# A nanobody against a putative bacterial 3-methyladenine DNA glycosylase

The starting design was a 126-residue nanobody that sat against a putative bacterial 3-methyladenine DNA glycosylase, mainly through CDR3. All structures and outcomes here were computed, with nothing measured in a lab.

Target sequence: MAKPADGFVLGQEFFDRDTVTIARELLGKVLVREIDGTRLWGRLVEVEAYLGPDDLAAHSRGGRRTPRTEVMFGAPGHAYVYFTYGMHWCLNFVTREEGVPQAVLVRALEPGPGVGRCGGPGLVTRALSIDRALNGVRLQPPDLYVIDDGAPRQRVFVTPRIGVQGTGRWEKRHLRFCVDSPYLSRRLKKA

Starting nanobody: QVQLQESGGGLVMTGGSLRLSCAVSGRTSSIIFIAWFRQAPGKEREFVSGMVWKDGKTYSADSVKDRFTISRDKTKNTVYLQMNSLKPEDTAVYYCAAIPEGRNANVEDADDYDYWGQGTQVTVSS

This is the structural model for those sequences.
Amino acid sequence: MAKPADGFVLGQEFFDRDTVTIARELLGKVLVREIDGTRLWGRLVEVEAYLGPDDLAAHSRGGRRTPRTEVMFGAPGHAYVYFTYGMHWCLNFVTREEGVPQAVLVRALEPGPGVGRCGGPGLVTRALSIDRALNGVRLQPPDLYVIDDGAPRQRVFVTPRIGVQGTGRWEKRHLRFCVDSPYLSRRLKKA
Amino acid sequence: QVQLQESGGGLVMTGGSLRLSCAVSGRTSSIIFIAWFRQAPGKEREFVSGMVWKDGKTYSADSVKDRFTISRDKTKNTVYLQMNSLKPEDTAVYYCAAIPEGRNANVEDADDYDYWGQGTQVTVSS
Repeated sequence: MAKPADGFVLGQEFFDRDTVTIARELLGKVLVREIDGTRLWGRLVEVEAYLGPDDLAAHSRGGRRTPRTEVMFGAPGHAYVYFTYGMHWCLNFVTREEGVPQAVLVRALEPGPGVGRCGGPGLVTRALSIDRALNGVRLQPPDLYVIDDGAPRQRVFVTPRIGVQGTGRWEKRHLRFCVDSPYLSRRLKKA
Repeated sequence: QVQLQESGGGLVMTGGSLRLSCAVSGRTSSIIFIAWFRQAPGKEREFVSGMVWKDGKTYSADSVKDRFTISRDKTKNTVYLQMNSLKPEDTAVYYCAAIPEGRNANVEDADDYDYWGQGTQVTVSS
């Protein structure tokens, strides 16, 4: 079994930037989860940006600040983990400076050795054993973090987000970022 | 519009059981997820148990998952919460709530629910 990719950890400063820029740059980076001394990892191939408070698809829409969304208003480089009616956990990376409630949703990974299917947000969290216990944690070793291992950048494709119906013009905004990969949750349309 | 009406609350001894009902009316085909919340005095509303409307899959809070069961009678459009092995800390007003559109909804966040019942009091005595 190959060990997790070596590289440098993306610190809080990486996440304290424009959310769309972060989403594009996250593609090809490595998400690492350590559980009881075992490192599970996968390469980010699909993410979505959520641009609250204006984004009607975001949990922070309209500036909604509840005990559950509080983490989105906090410091960048923290996980926001929640359970959805799709019956799975979703992992988000909080972005932008404190007070600006934006985030990047992890939708799919290319799985590392020994890691199960990661072609959907619930599959990612199942494969990496991510649940409420990680909500609000800082993205840093050892538990949950992102590595830049120097892999060559791939072409980024941008599409509307998946599952955001009923959000007016936000439904059509191109805020799903992915690379051409067989591991996507939804294949790219042939143009 | 969706209307929700709870019933079945009351006083019960520690270790006892109670079944709450939520009658659902109106545009029931627009419901995606339905859940029970509870609120003890001075506390925020707390997610208890919920169900995907169409396929009946359920999700319950860890504090109740071994004791409470959500179910639905499709013929009556009624959702139930069976509460067993009740404890004094289960004392609260219990609410039925529904999400008619829940894109990116956190099912544990009361603010993601559009429709609410009036609540029914459950009191568990020692």

Numbering is sequential along each chain, not by an antibody scheme, and residues belong to the binder unless assigned to the target.

CDR3 made backbone hydrogen bonds along target Phe83, Thr84 and Tyr85, while CDR1 leaned on target Tyr85 and CDR2 covered target Met87. Around this largely hydrophobic centre, Glu44, Glu108 and Asp112 paired with target arginines.

## Lys57→Arg + Gly102→Pro + Ala105→Gln

Lys57 rested on target Met87, Gly102 had a backbone hydrogen bond to target Tyr85, and Ala105 met target Thr84 and Tyr85. Predicted binding showed a large gain over the start, and this candidate became the working design.

Arg57 and Gln105 kept their predecessors' contacts. Pro102 lay against target Tyr85 and Gln165 and paired backbones with the latter, while Asn104 added backbone bonds to target Tyr82 and Tyr85. Proline may have stiffened CDR3 in a suitable shape, although no mutation was tested alone.

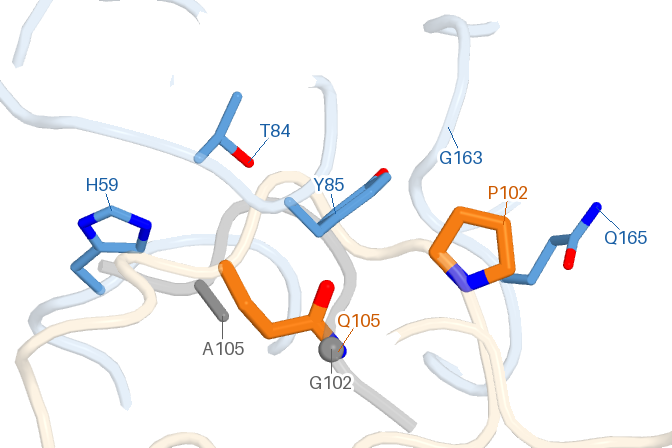
Ala105→Gln and Gly102→Pro, with old side chains gray, new ones orange, and target residues including Thr84, Tyr85 and Gln165 blue. Here and below, any dashes link polar atoms that lie close in one sampled model; the description keeps to bonds found in a majority of the models.

## Arg57→Phe + Glu101→Asp + Gln105→Thr

Arg57 touched target Met87, Glu101 grazed target Gln165 and Gly166, and Gln105 met target Thr84 and Tyr85. Relative to the working design, the mutations made a far poorer predicted binder.

No reliable placement emerged, so contacts could not explain the result. Threonine, branched close to the backbone, might have distorted CDR3.

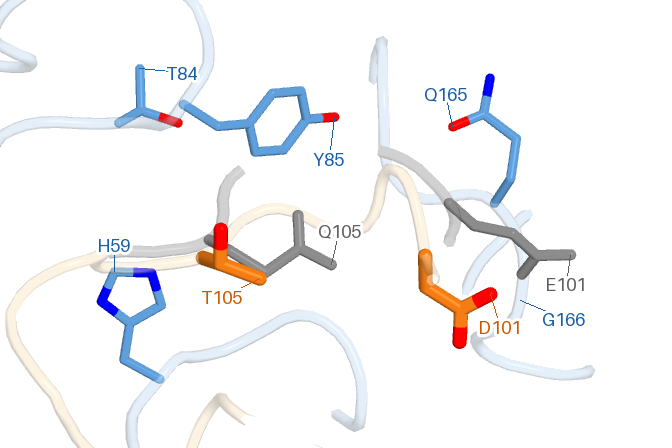
Gln105→Thr and Glu101→Asp, with target Thr84, Tyr85, Gln165 and Gly166.

## Pro102→Tyr + Asn106→Asp

Pro102 lay against target Tyr85 and Gln165, and Asn106 against target Tyr82. Carrying both mutations, the nanobody was predicted to bind much worse than the working design.

Tyr102 kept those neighbours but lacked the backbone bond to target Gln165, and Asn104 lost its bond to target Tyr50. Asp106 and Glu108 formed salt bridges with target Arg68 as Glu44 let go. The new charge pairs apparently could not offset the lost bonds.

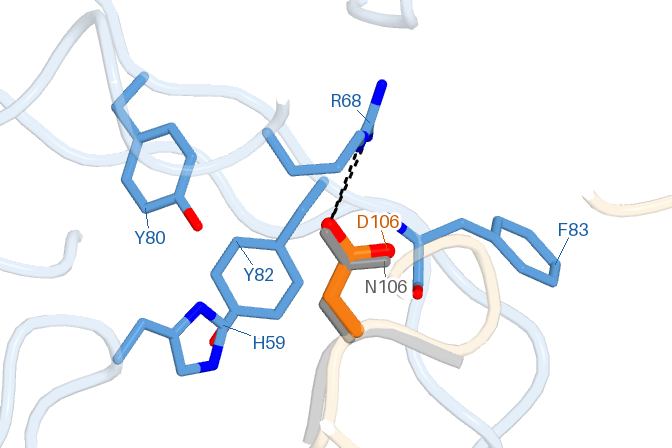
Asn106→Asp, with target Arg68, Tyr80 and Tyr82.

## Ile32→Ala + Arg57→Ser

Ile32 in CDR1 contacted target Tyr85, and Arg57 in CDR2 contacted target Met87. With both shortened, modelled affinity fell below the working design's.

Ala32 and Ser57 still reached the same partners, probably covering less of their hydrophobic surface. Arg103 also came away from target Val164 and Thr167, and Asn104 lost its bond to target Tyr50.

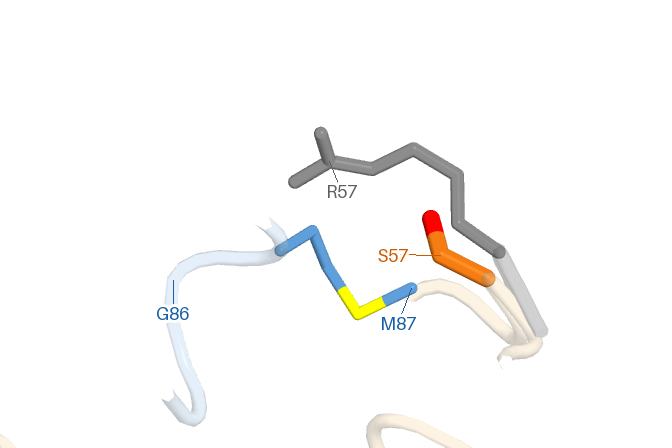
Arg57→Ser, with target Gly86 and Met87.

## Pro100→Val + Ala110→Pro

Neither Pro100 nor Ala110, both in CDR3, had a lasting contact with the target. Binding was expected to be stronger than the working design's, and both mutations were carried forward.

Val100 stayed off the target, Pro110 only brushed target Arg68, and Arg103 lost its packing with target Val164. These contacts did not explain the gain, which may have come from the loop's preferred shape.

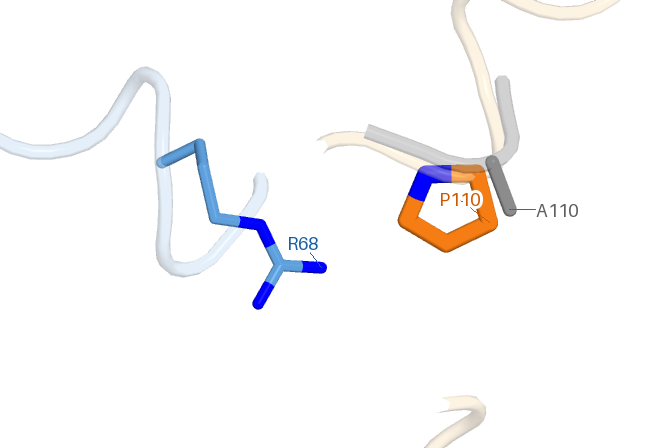
Ala110→Pro, with target Arg68.

## Arg57→Pro + Pro102→Leu + Val107→Leu

Arg57 met target Met87, Pro102 met target Tyr85 and Gln165, and Val107 ran along target Phe83 to Tyr85. The computed consequence for complex formation was a large loss against the working design.

Pro57 and Leu107 preserved the old contacts, but Leu102 let go of target Gln165. Phe33 left target Tyr85, and Asn104 lost backbone bonds to target Tyr82 and Tyr85, suggesting that CDR3 had shifted in its seat.

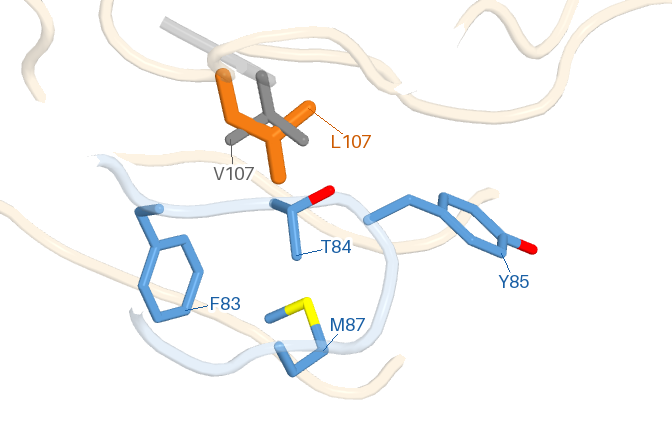
Val107→Leu, with target Phe83, Thr84, Tyr85 and Met87.

## Arg103→Val + Asp112→Leu

Arg103 paired backbones with target Gly163, touched target Thr167 and lay near target Arg61, the salt-bridge partner of Asp112. Predicted binding showed a large loss relative to the working design.

The complex could not be modelled with confidence. Leucine cannot form a salt bridge, a plausible cause, though losing the long Arg103 side chain may also have mattered.

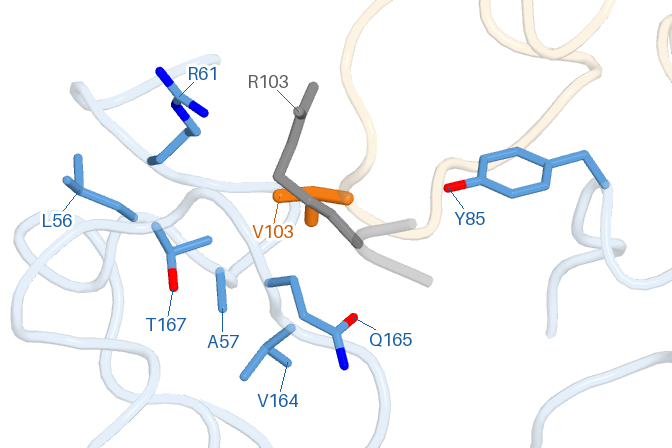
Arg103→Val, with target Arg61, Tyr85, Val164 and Thr167.

## Glu101→Gln + Asp109→Thr + Pro110→Asn

Glu101 skimmed target Gln165 and Gly166. Asp109 hydrogen-bonded to target Thr66 and leaned on target Arg68, which Pro110 brushed. The mutations made a far poorer predicted binder than the working design.

Gln101 and Thr109 made only glancing contacts, and Asn110 none that lasted. Glu108 replaced Glu44 at target Arg68, and Pro102 lost its backbone pairing with target Gln165. Removing two acids probably suited this arginine-rich site poorly.

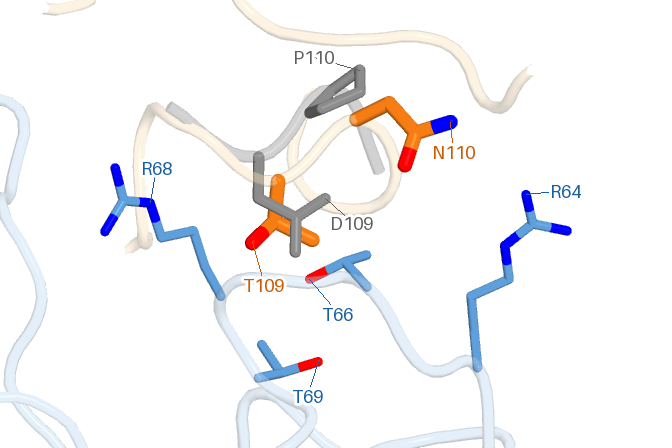
Asp109→Thr and Pro110→Asn, with target Arg64, Thr66, Arg68 and Thr69.

## Ile32→Arg + Arg57→Ser + Tyr59→Phe

Ile32 touched target Tyr85, and Arg57 target Met87. Tyr59 in CDR2 covered target Phe83 and Met87 and hydrogen-bonded to target Arg132. With these mutations, the nanobody was predicted to bind much worse than the working design.

All three positions kept their packing, and Phe59 added target Trp89 but lost the hydrogen bond. Pro102 no longer touched target Tyr85 or paired backbones with target Gln165. A bulky, charged Arg32 may have disturbed CDR3 nearby.

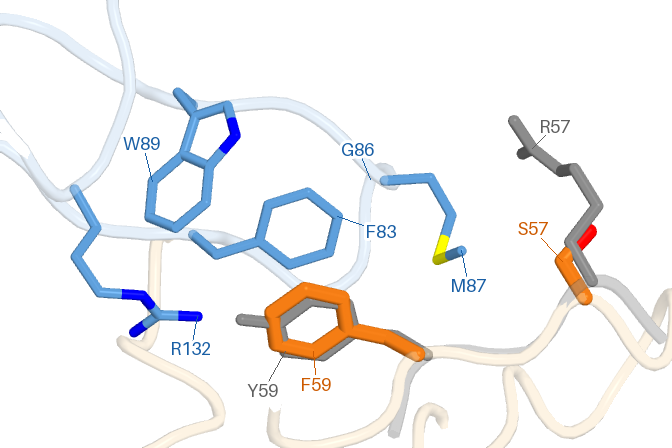
Tyr59→Phe and Arg57→Ser, with target Phe83, Met87, Trp89 and Arg132.

## Pro102→Ser + Glu108→Gln

Pro102 sat against target Tyr85 and Gln165, and Glu108 formed a salt bridge with target Arg132. Modelled affinity worsened relative to the working design.

Ser102 hydrogen-bonded to both of proline's partners, but neutral Gln108 only grazed target Arg132. The missing salt bridge, or reduced packing against target Tyr85, likely outweighed the added bonds.

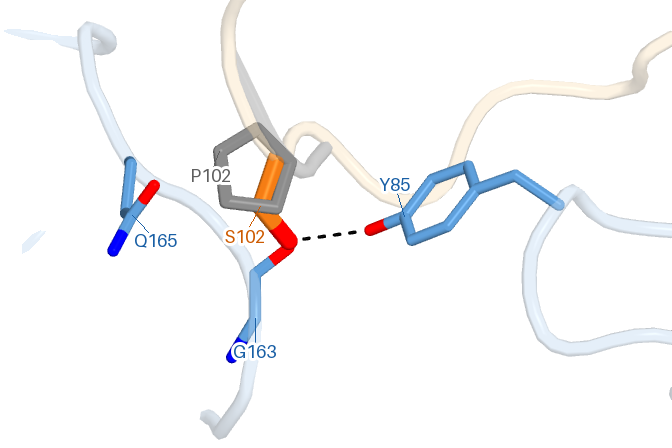
Pro102→Ser, with target Tyr85, Gly163 and Gln165.

## Pro102→Thr + Asn106→Ser + Glu108→Arg

Pro102 contacted target Tyr85 and Gln165, Asn106 target Tyr82, and Glu108 target Arg132. Binding was expected to be far weaker than the working design's.

No dependable binding position was found. Arg108 would have put a positive charge opposite target Arg132, making repulsion a reasonable but unproven explanation.

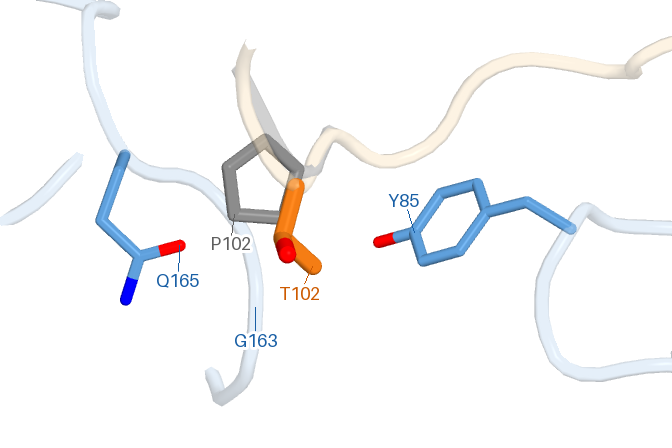
Pro102→Thr, laid onto the working design's pose, with target Tyr85, Gly163 and Gln165.

## Gln105→Phe + Pro110→Tyr + Asp112→Tyr

Gln105 met target Thr84 and Tyr85, Pro110 brushed target Arg68, and Asp112 paired with target Arg61. The computed effect on complex formation was a large loss against the working design.

The nanobody's placement was too uncertain to read contacts from. Three aromatic rings may have crowded CDR3, and tyrosine could not supply the charge of Asp112.

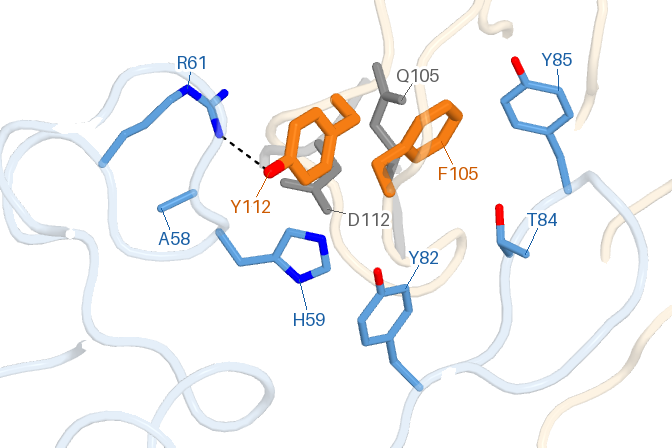
Gln105→Phe and Asp112→Tyr, with target His59, Arg61, Thr84 and Tyr85.

## Arg57→Pro + Tyr59→Arg

Both original residues rested on target Met87, and Tyr59 also engaged target Phe83 and Arg132. Predicted binding was about level with the working design, which was retained.

Pro57 still touched target Met87. Arg59 lay against target Phe83 and Trp89, close to the like charge of target Arg132. Arginine packs well on aromatic rings, which may have offset the repulsion and the lost hydrogen bond.

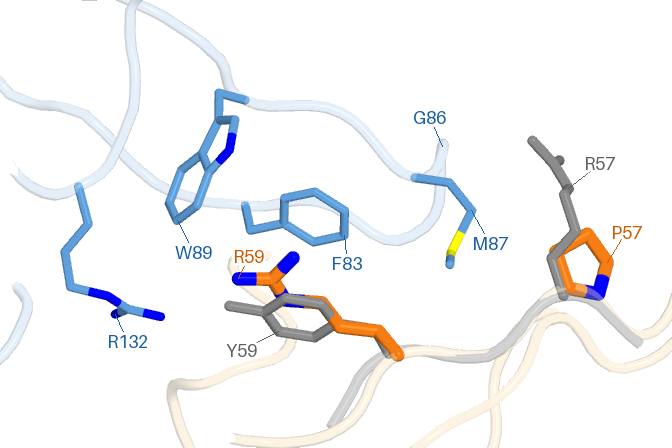
Tyr59→Arg and Arg57→Pro, with target Phe83, Met87, Trp89 and Arg132.

## Arg57→Leu + Glu108→Asp

Arg57 leaned on target Met87, and Glu108 paired with target Arg132. Relative to the working design, this candidate was a far poorer predicted binder.

Both contacts survived, and Asp62 gained a salt bridge to target Arg132, so the contacts left the loss unexplained. The shorter Asp108 might have strained CDR3 to reach its partner.

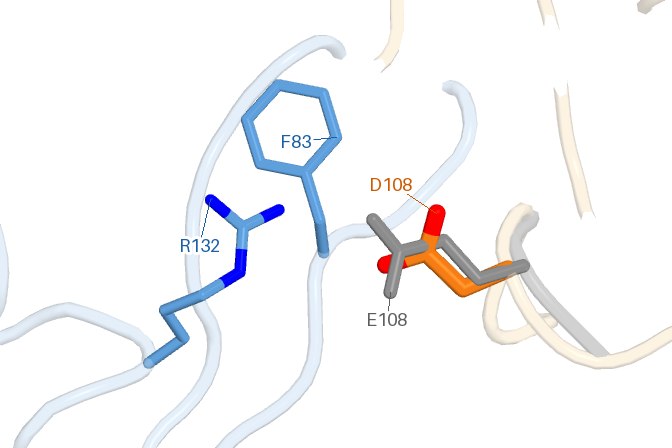
Glu108→Asp, with target Phe83 and Arg132.

## Phe33→Trp + Glu101→Arg + Pro102→Met

Phe33 in CDR1 touched target Tyr85, Glu101 skimmed target Gln165 and Gly166, and Pro102 met target Tyr85 and Gln165. Carrying these mutations, the nanobody was predicted to bind better, and it became the working design.

Trp33 spanned target Tyr85 and Met87, while Arg101 stayed peripheral. Met102 kept proline's contacts and added backbone bonds to target Val164 and Gln165, and Arg103 regained target Tyr85 and Val164. The broader ring and a backbone NH, which proline lacks, may both have helped.

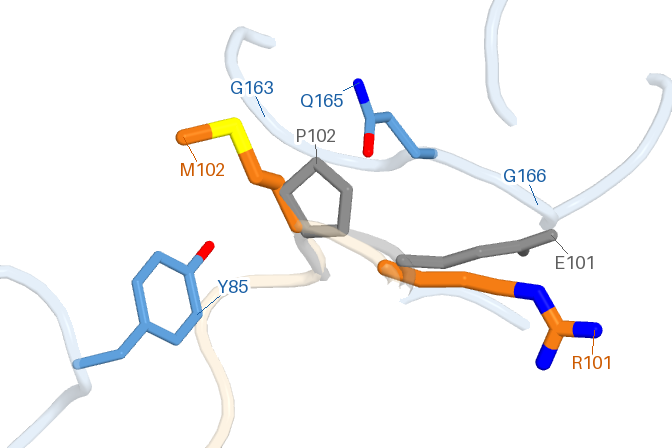
Pro102→Met and Glu101→Arg, with target Tyr85, Gly163, Gln165 and Gly166.

## Arg101→Tyr + Arg103→Lys + Asp112→Glu

Arg101 grazed target Gln165 and Gly166, Arg103 engaged target Tyr85 and the target's Gly163 to Thr167 loop, and Asp112 paired with target Arg61. Modelled affinity dropped below the working design's.

Tyr101 made little contact, and Glu112 bridged target Arg61 and Arg64. Lys103 lost the bond to target Tyr85 and the packing with target Val164 and Gln165, suggesting that arginine's shape mattered beyond its charge.

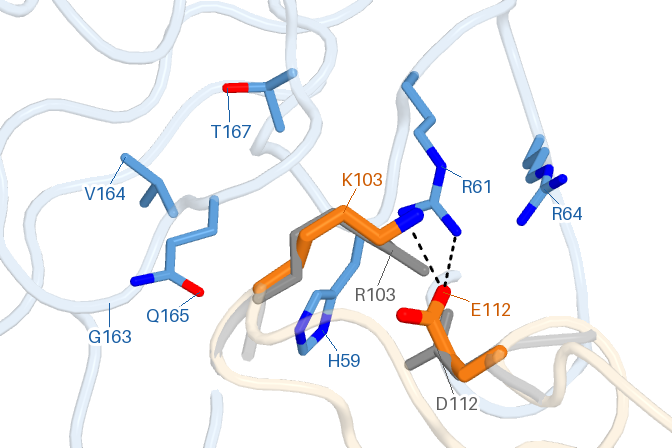
Arg103→Lys and Asp112→Glu, with target Arg61, Arg64, Val164 and Gln165.

## The resulting design and what the target wants

The best design carried Phe33→Trp + Lys57→Arg + Pro100→Val + Glu101→Arg + Gly102→Met + Ala105→Gln + Ala110→Pro. It had a confidently modelled interface and was predicted to bind far better than the start.

Final sequence: QVQLQESGGGLVMTGGSLRLSCAVSGRTSSIIWIAWFRQAPGKEREFVSGMVWKDGRTYSADSVKDRFTISRDKTKNTVYLQMNSLKPEDTAVYYCAAIVRMRNQNVEDPDDYDYWGQGTQVTVSS

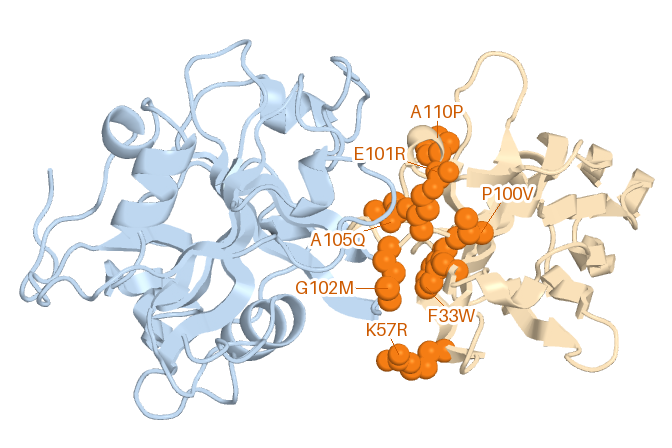
The whole complex, with the target pale blue, the binder pale orange and side chains that differ from the start as orange spheres.

Because mutations always came in groups, single-position preferences remained inferences. The predictions favored hydrophobic cover for target Phe83, Tyr85 and Met87, supplied by Ile32, Trp33, Val52 and Val107. They also favored a CDR3 whose residues 102 to 107 made backbone bonds with target Tyr82 to Tyr85 and target Gly163 to Gln165, with methionine or proline at 102 and arginine at 103.

At the rim, the predictions favored acids facing arginines: Glu108 for target Arg132, Asp112 for target Arg61, and Glu44 and Asp109 for target Arg68. Positions 57 and 59 tolerated proline and arginine together. The changes to avoid were removing or shortening the CDR3 acids at that rim, replacing Ile32 with a small or charged residue, and breaking the backbone pairing with target Gln165. An extra salt bridge elsewhere did not ensure better predicted binding.